The target is a phage tail assembly protein from Pseudomonadota, possibly a single domain of it: MNNETTVTLENPIKRGEQTIEHVALMKPNAGTLRGVSLAAVANSEVDALIKVLPRMTAPMLTEQEVAALELPDLVALAGKVVGFLSPSLVK

The starting nanobody, numbered sequentially rather than by an antibody scheme: QLQLQESGPGLVKPSETLSLTCTVSGGSINTVLHAWGWIRQPPGKGLEWIGHIYLSESTYYNPSLENRVTISVDTSKNQFSLKLSSVTAADTAVYYCARFFLYPPGEFRLAYRGQGTLVTVSS

Backbone model:
């Protein structure tokens, strides 16, 4: 039940009349990382995050939406992603 | 593997500007959870934080140096730099470029540093 984490966006995403205020992150597996360097994700590289976040968010974000996030929201999402990979190493 | 390498003149005359560049290889400088910056160690003394720059290009400097320090980033070259103006003999030190880890919020710690380069301020 609670193996997900949720980020509340400071700057919600607009999709026409819909507003995305809360983004759940799902634990990644090898398929989530297909074609993306694990080291790049672990180091929070922007280009890597733009590729993997669409694969592990609910609602599923697009690459364009991730690229347009305000930095505080991107930091929050990135922290959760890195936490899934190596929780003891994030600190 | 990520590597940070300092470059620049090892000798700087008093009153001139110390200018160093850090070249990052083995990874991108464009990272969300890190800051990039400079520390130094004067002879016989401990490490002194000079300042750092975030992905947002916001800069934070040691208050004792802030009037003389500029840190900048060039993501196209995967580099960041230090300029320290109006140097004196007190600025003689080993200078290190460094990556700082900024997560979780409220924590700031040195994550990785280069080998360091000695800069001597002398006539």
């Amino acid at each position: 039940m609670n193996n997900e984490t949720t980020v509340t966006l400071e700057n919600p995403i607009k999709r026409g009349e819909q507003t995305i205020e809360h983004v759940a992150l799902m634990k990644p597996n090898a398929g989530t990382l297909r074609g993306v360097s694990l080291a790049a994700v672990a180091n929070s590289e922007v280009d890597a995050l733009i590729k993997v976040l669409p694969r592990m968010t609910a609602p599923m974000l697009t690459e364009q939406e991730v690229a347009a996030l305000e930095l505080p929201d991107l930091v929050a999402l990135a922290g959760k992603v890195v936490g899934f990979l190596s929780p003891s190493l994030v600190k | 593997q990520l590597q940070l390498q300092e470059s620049g003149p090892g000798l700087v005359k008093p009153s001139e500007t110390l200018s160093l560049t850090c070249t990052v290889s083995g990874g991108s400088i464009n990272t969300v959870l890190h800051a990039w910056g400079w520390i130094r160690q004067p002879p016989g003394k401990g490490l002194e934080w000079i300042g750092h720059i975030y992905l947002s290009e916001s800069t934070y400097y040691n208050p004792s140096l802030e009037n003389r320090v500029t840190i900048s980033v060039d993501t196209s070259k995967n580099q960041f730099s230090l300029k320290l103006s109006s140097v004196t003999a007190a600025d003689t030190a080993v200078y290190y470029c460094a990556r700082f880890f900024l997560y979780p919020p409220g924590e700031f710690r040195l994550a990785y540093r280069g080998q360091g380069t000695l800069v001597t301020v002398s006539s």

Every structure here is computed, and every verdict on binding comes from a prediction of interface quality rather than a measurement.

The first mutant takes the nanobody's Tyr60 to Glu, at a CDR2 position where the tyrosine makes no consistent contact with the target. Predicted affinity rises, and this becomes the incumbent, the best design so far and the base for further changes. Glu60 doesn't engage the target either, but hydrophobic contacts appear elsewhere: binder Val32 and Leu55 meet target Val46, and binder Leu33 meets target Val75. The benefit is probably indirect, perhaps a small shift in how the loops sit.

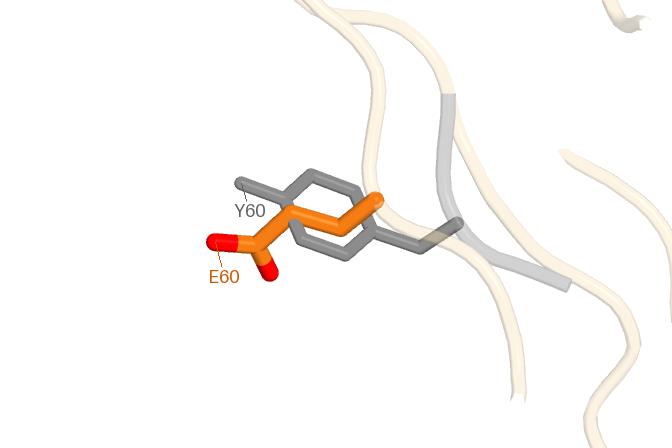
Tyr60 to Glu, with the old side chain in gray and the new one in orange; target residues, blue in these close-ups, are too distant to appear here. Here and below, any dashes link polar atoms that lie close in one sampled model; only those that persist from model to model count as bonds in the text.

In CDR1, the next replacement is Val32 to Leu. The valine hydrogen-bonds through its backbone to target Ser44 and nestles among the target's Val46, Leu49, Leu74, Val75 and Ala78. The change is expected to reduce affinity, so valine stays. Leucine keeps all those partners, but binder Leu33, Leu55 and Tyr103 lose touch with target Val75, Val46 and Val90, respectively. The pocket may already be full, so that an extra carbon pushes the surrounding binder away.

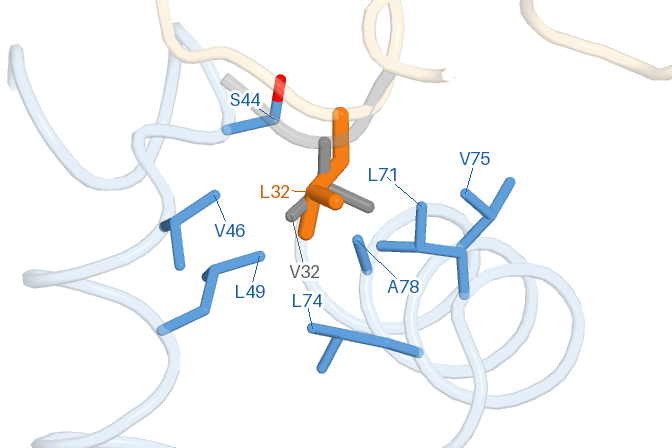
Val32 to Leu among target Ser44, Val46, Leu49, Leu71, Leu74, Val75 and Ala78.

Ser56 to Leu alters a CDR2 residue that only grazes target Leu71. Predicted affinity is about the same, and the incumbent stands. Leucine finds no lasting partner, while binder Val32 and Leu55 come off target Val46 and binder Leu33 comes off target Val75. Those losses carry no apparent cost here, a reason for caution when blaming an outcome on any one of them.

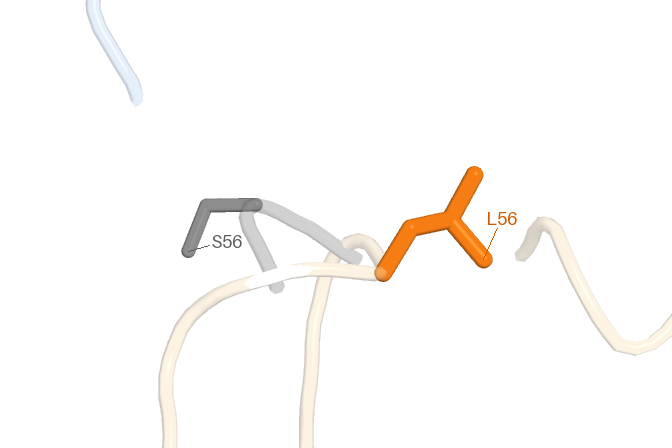
Ser56 to Leu, with the old binder overlaid on the new pose and no target residue near enough to draw.

Back in CDR1, His34 to Phe changes the ring that rests against target Asn43. This is predicted to be helpful, and Phe34 joins Glu60 in the incumbent. The new ring lies against the same asparagine. Elsewhere, binder Arg109 moves its hydrogen bond from the backbone of target Lys91 to that of Leu89, and binder Val32 and Leu33 give up contacts with target Val46 and Gly79, respectively. A slightly larger, less polar ring may pack better here or support the loop more firmly.

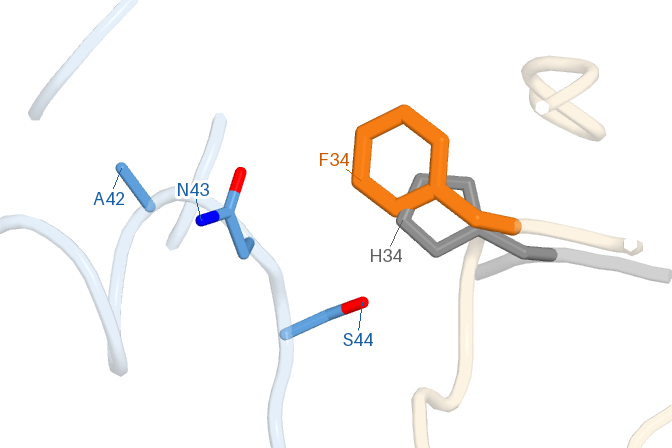
His34 to Phe beside target Ala42, Asn43 and Ser44.

Asn30 to Arg involves a CDR1 residue that touches target Val46 and shares a main-chain hydrogen bond with it. Predicted affinity increases, so Arg30 is carried forward with Phe34 and Glu60. Arginine makes the same contacts as asparagine, which leaves the gain unexplained. One possibility is a loose attraction between its positive charge and the target's nearby Glu45 and Asp47, although no salt bridge is seen.

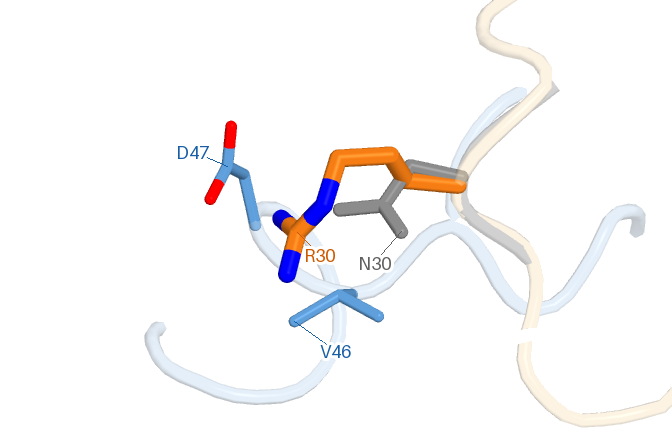
Asn30 to Arg near target Val46 and Asp47.

Ser56 to Val puts a small, branched side chain where the binder's serine brushes target Leu71. The replacement is predicted to be harmless but no help, and it is not kept. Valine has no stable contact with the target, and binder Leu55 slips off target Val46. As with leucine, the position seems too peripheral for added hydrophobic surface to be usefully buried.

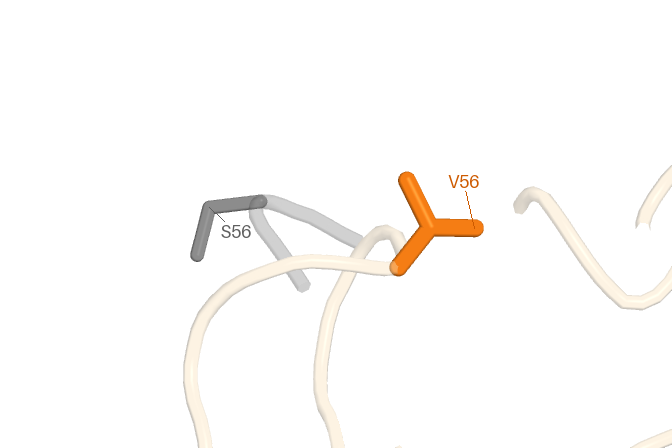
Ser56 to Val, with the old binder superimposed on the new pose and no target residue in drawing range.

Phe34 to His returns the starting residue to the binder site against target Asn43, now with Arg30 present. Predicted affinity falls sharply, and Phe34 is retained. Histidine still touches Asn43, but binder Arg30 no longer packs against target Val46, nor binder Phe101 against target Leu89. Both directions of this swap favor phenylalanine, possibly because it helps hold other parts of the interface in position.

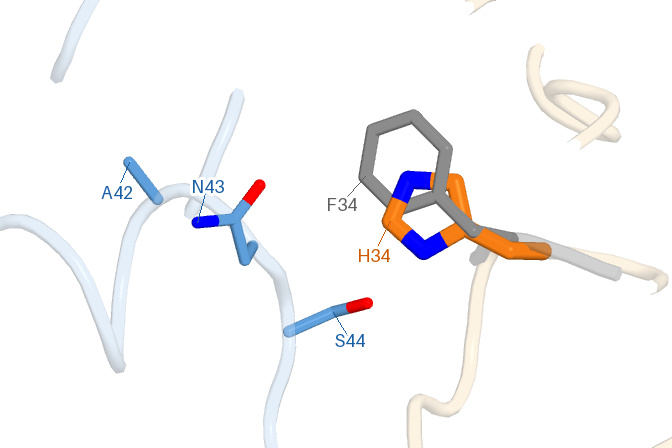
Phe34 to His next to target Ala42, Asn43 and Ser44.

The neighboring CDR1 replacement is Leu33 to Ser. Leucine's backbone hydrogen-bonds to target Ser44, and the residue lies against that serine and the target's Val75, Ala78 and Val82. This mutant is expected to reduce affinity greatly and is dropped. It yields no reliable binding pose, so its contacts can't be read. A short, polar serine would presumably leave the nonpolar face of the target helix uncovered.

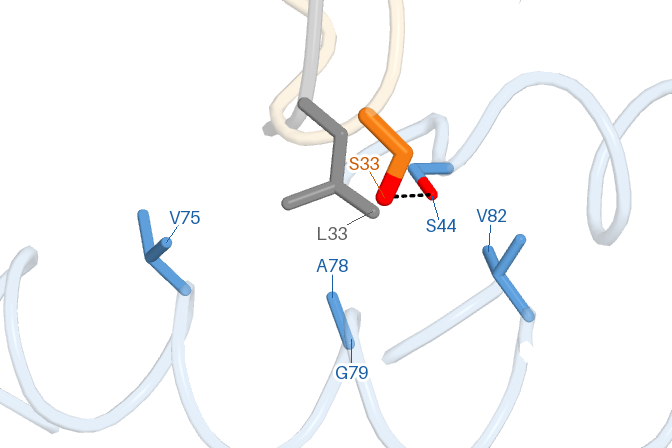
Leu33 to Ser with target Ser44, Val75, Ala78, Gly79 and Val82.

In CDR3, Arg109 to Leu removes a charged side chain that, in the incumbent, makes only glancing contact with target Leu89. The result is a large decrease in predicted affinity, so arginine stays. Leucine doesn't settle against the target, and binder Leu33 loses target Val75. Such modest changes hardly account for the size of the drop. Arginine's reach toward the target's C-terminal backbone, seen in earlier designs, may matter, or it may help shape CDR3.

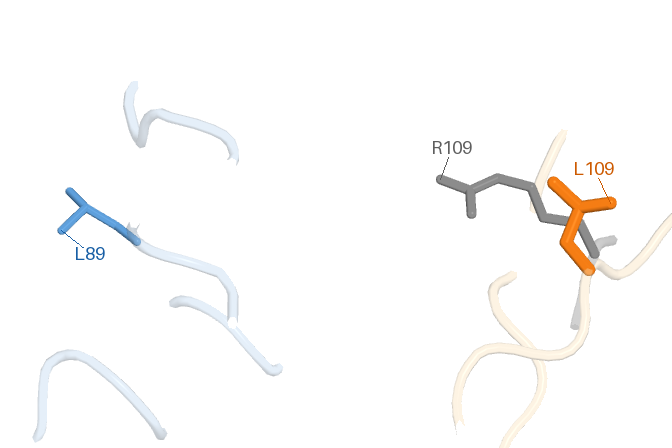
Arg109 to Leu near target Leu89.

Thr31 to His introduces a ring where the CDR1 threonine fits against the target's loop residues Ser44 and Glu45. It is predicted to be very harmful, and the incumbent is unchanged. The mutant cannot be placed on the target with confidence. Binder residues 30 and 32 both make main-chain hydrogen bonds to this stretch, so there may be little room between them for something as bulky as histidine.

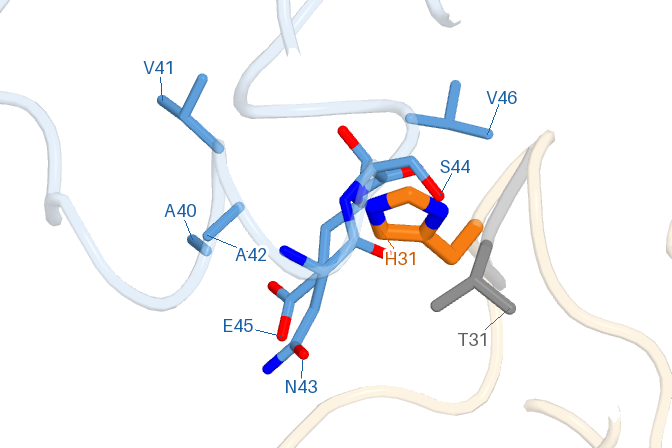
Thr31 to His, with the mutant overlaid on the earlier design's pose, alongside target residues Ala40 through Val46.

Tyr103 to Asn shortens a CDR3 side chain that leans on target Gly79 and Val90. Predicted affinity decreases steeply, and tyrosine is kept. Asparagine holds no regular contact with the target, while binder Leu33 parts from target Val75 and binder Phe101 from target Leu89. A small amide probably lacks the reach and the broad surface needed to lie across the shallow spot that glycine leaves on a helix.

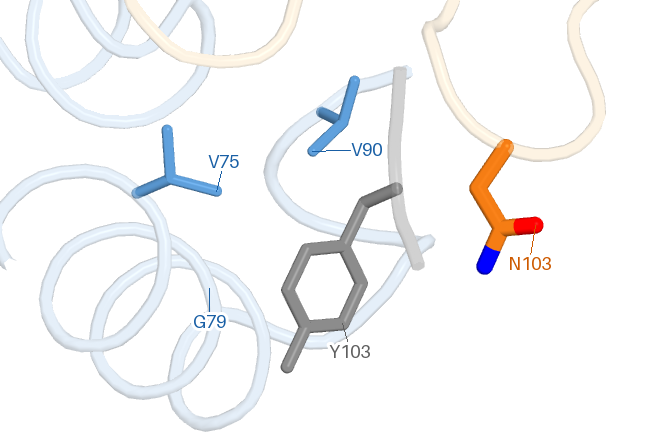
Tyr103 to Asn with target Val75, Gly79 and Val90.

Tyr103 to Phe keeps the binder ring that meets target Gly79 and Val90, removing only its hydroxyl. The predicted loss of affinity is large, so the incumbent holds. Phenylalanine fails to maintain either contact, and binder Leu33 again loses target Val75. An aromatic ring alone is apparently not enough. The hydroxyl may add reach or orient the ring, though no hydrogen bond from it to the target is evident.

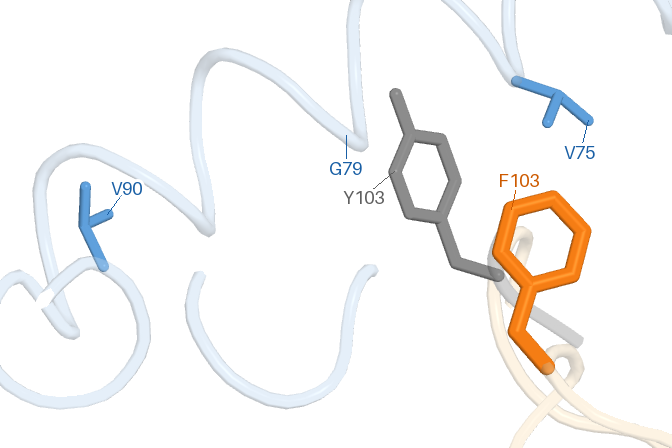
Tyr103 to Phe beside target Val75, Gly79 and Val90.

Arg30 to Ile places a hydrophobic residue where the binder's arginine packs against target Val46 and bonds to its backbone. Predicted affinity falls a long way, and Arg30 remains. Isoleucine preserves both interactions, and the only contact lost is between binder Leu55 and target Val46. Since arginine outperforms both asparagine and isoleucine with the same direct contacts, its charge near an acidic patch is a plausible advantage.

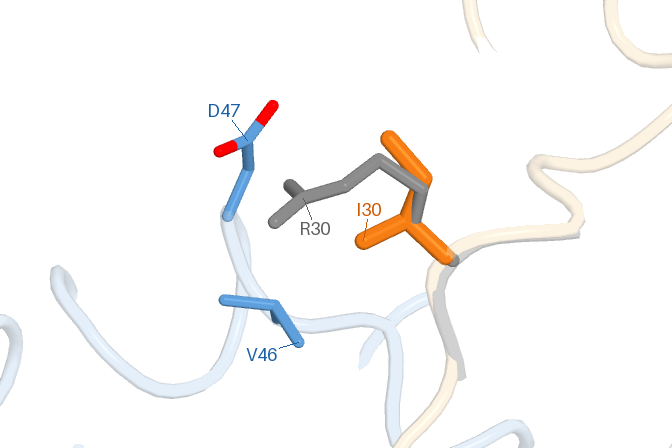
Arg30 to Ile near target Val46 and Asp47.

With Tyr103 to Thr, a short, branched alcohol replaces the CDR3 ring lying on target Gly79 and Val90. This is predicted to be strongly harmful and is set aside. Threonine makes no dependable target contact, and binder Phe101 separates from target Leu89. If tyrosine's hydroxyl matters, it seems to do so only at the end of a long, rigid ring.

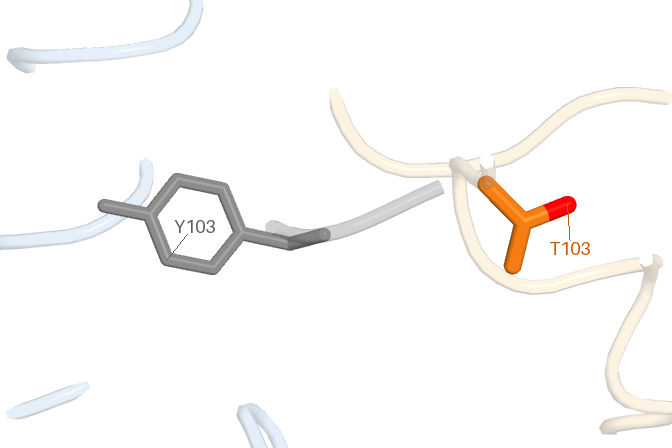
Tyr103 to Thr, with the old binder overlaid on the new pose and no target residue close enough to show.

One residue further along CDR3, Pro104 to Gly replaces a proline that has no persistent contact with the target. Affinity is predicted to fall substantially, so proline stays. Glycine doesn't engage the target either, yet binder Thr31, Leu33 and Phe101 lose their packing with target Ser44, Val75 and Leu89, respectively. Proline restricts the backbone while glycine frees it, so a likely explanation is a looser CDR3 that also unsettles CDR1.

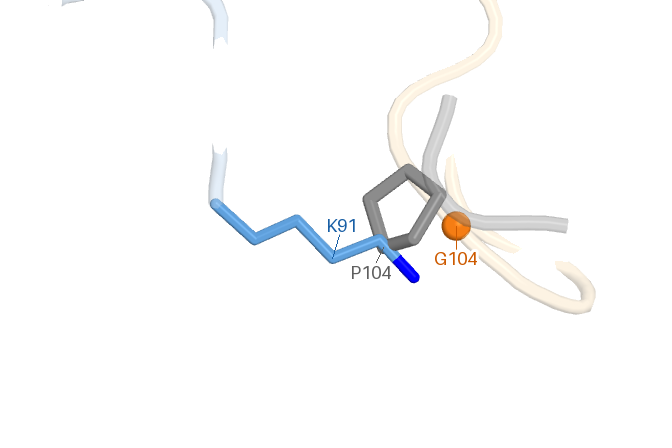
Pro104 to Gly with target Lys91.

Leu33 to Phe enlarges the CDR1 residue that bonds through its backbone to target Ser44 and covers target Val75, Ala78 and Val82. It is expected to reduce affinity severely, and leucine is retained. No trustworthy pose emerges for this mutant. Taken with the serine result, this suggests that the site needs a particular shape as well as hydrophobicity, and that a rigid ring doesn't fit where leucine does.

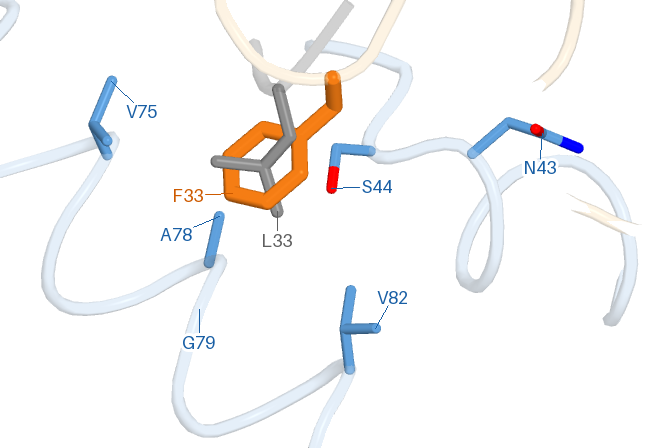
Leu33 to Phe among target Asn43, Ser44, Val75, Ala78, Gly79 and Val82.

Val32 to Tyr brings an aromatic side chain to the binder position that hydrogen-bonds with target Ser44 and sits among target Val46, Leu49, Leu74, Val75 and Ala78. Predicted affinity drops heavily, leaving the incumbent in place. The modelled binding mode is too uncertain to assign contacts. Crowding would fit both replacements here, since leucine is a little larger than valine and does worse, while tyrosine is much larger and does far worse.

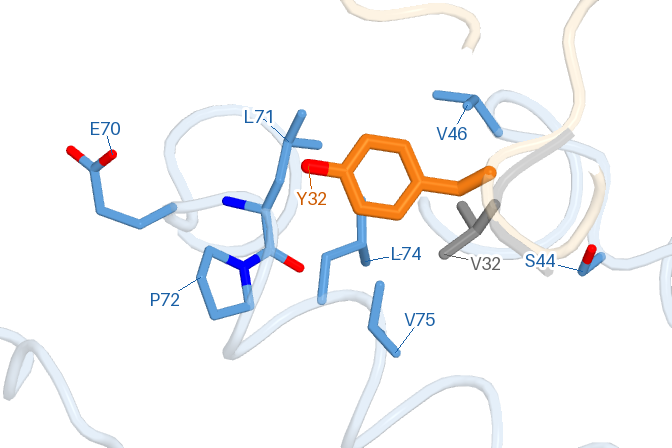
Val32 to Tyr, with the mutant superimposed on the earlier design's pose, near target Ser44, Val46, Leu71, Leu74 and Val75.

Tyr103 to Arg swaps the binder ring on target Gly79 and Val90 for a long, flexible, positively charged chain. Predicted affinity decreases greatly, and the replacement is discarded. Arginine merely skims target Lys91, a residue of like charge, and binder Phe101 loses target Leu89. Length and polarity apparently can't stand in for tyrosine's combination of a flat ring and a hydroxyl tip.

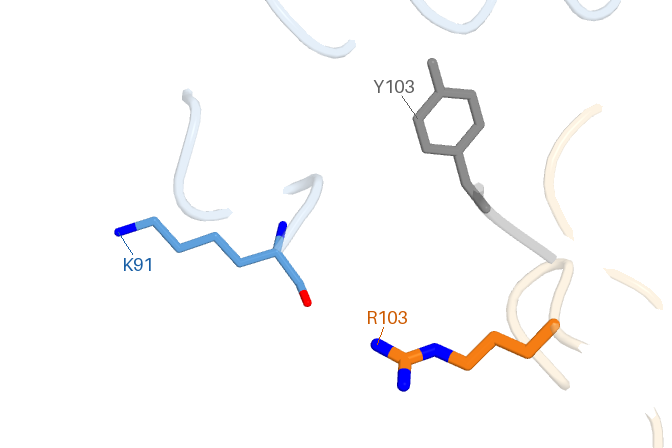
Tyr103 to Arg near target Lys91, with the old binder overlaid on the new pose.

The best design overall carries Tyr60 to Glu, His34 to Phe and Asn30 to Arg. Together they are expected to enhance affinity greatly over the starting nanobody, and the interface is modelled with confidence. Its sequence is: QLQLQESGPGLVKPSETLSLTCTVSGGSIRTVLFAWGWIRQPPGKGLEWIGHIYLSESTEYNPSLENRVTISVDTSKNQFSLKLSSVTAADTAVYYCARFFLYPPGEFRLAYRGQGTLVTVSS

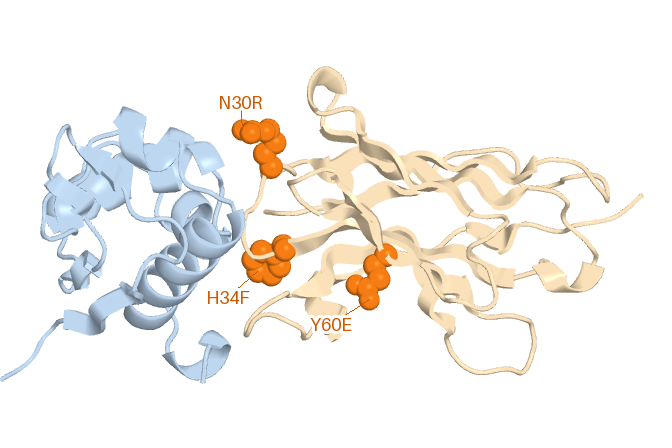
The whole final complex, with the target in pale blue, the binder in pale orange and the changed side chains Arg30, Phe34 and Glu60 as orange spheres.

For this target, the predictions favor a binder whose CDR1 backbone hydrogen-bonds along target Ser44, Glu45 and Val46, as Ser28, Arg30, Val32 and Leu33 do. Its side chains need to be closely sized: a compact threonine at 31, valine at 32 for the hydrophobic pocket, and leucine at 33 for the helix face bearing target Val75, Ala78 and Val82. Arginine is preferred at binder position 30 and phenylalanine at 34, where it meets target Asn43. Binder Arg99 also hydrogen-bonds to that asparagine, while binder Leu55 and Phe101 cover target Val46 and Leu89, though those binder positions are not varied here.

In CDR3, the predictions favor tyrosine at 103, against target Gly79 and Val90, and keeping Pro104 and Arg109 despite their sparse contacts. In CDR2 they prefer glutamate to tyrosine at 60 and see no gain from a hydrophobic residue at 56. The changes to avoid in the binder are extra bulk at 31 through 33, a small polar residue at 33, isoleucine at 30, histidine at 34, a flexible glycine at 104, and even the removal of Tyr103's hydroxyl.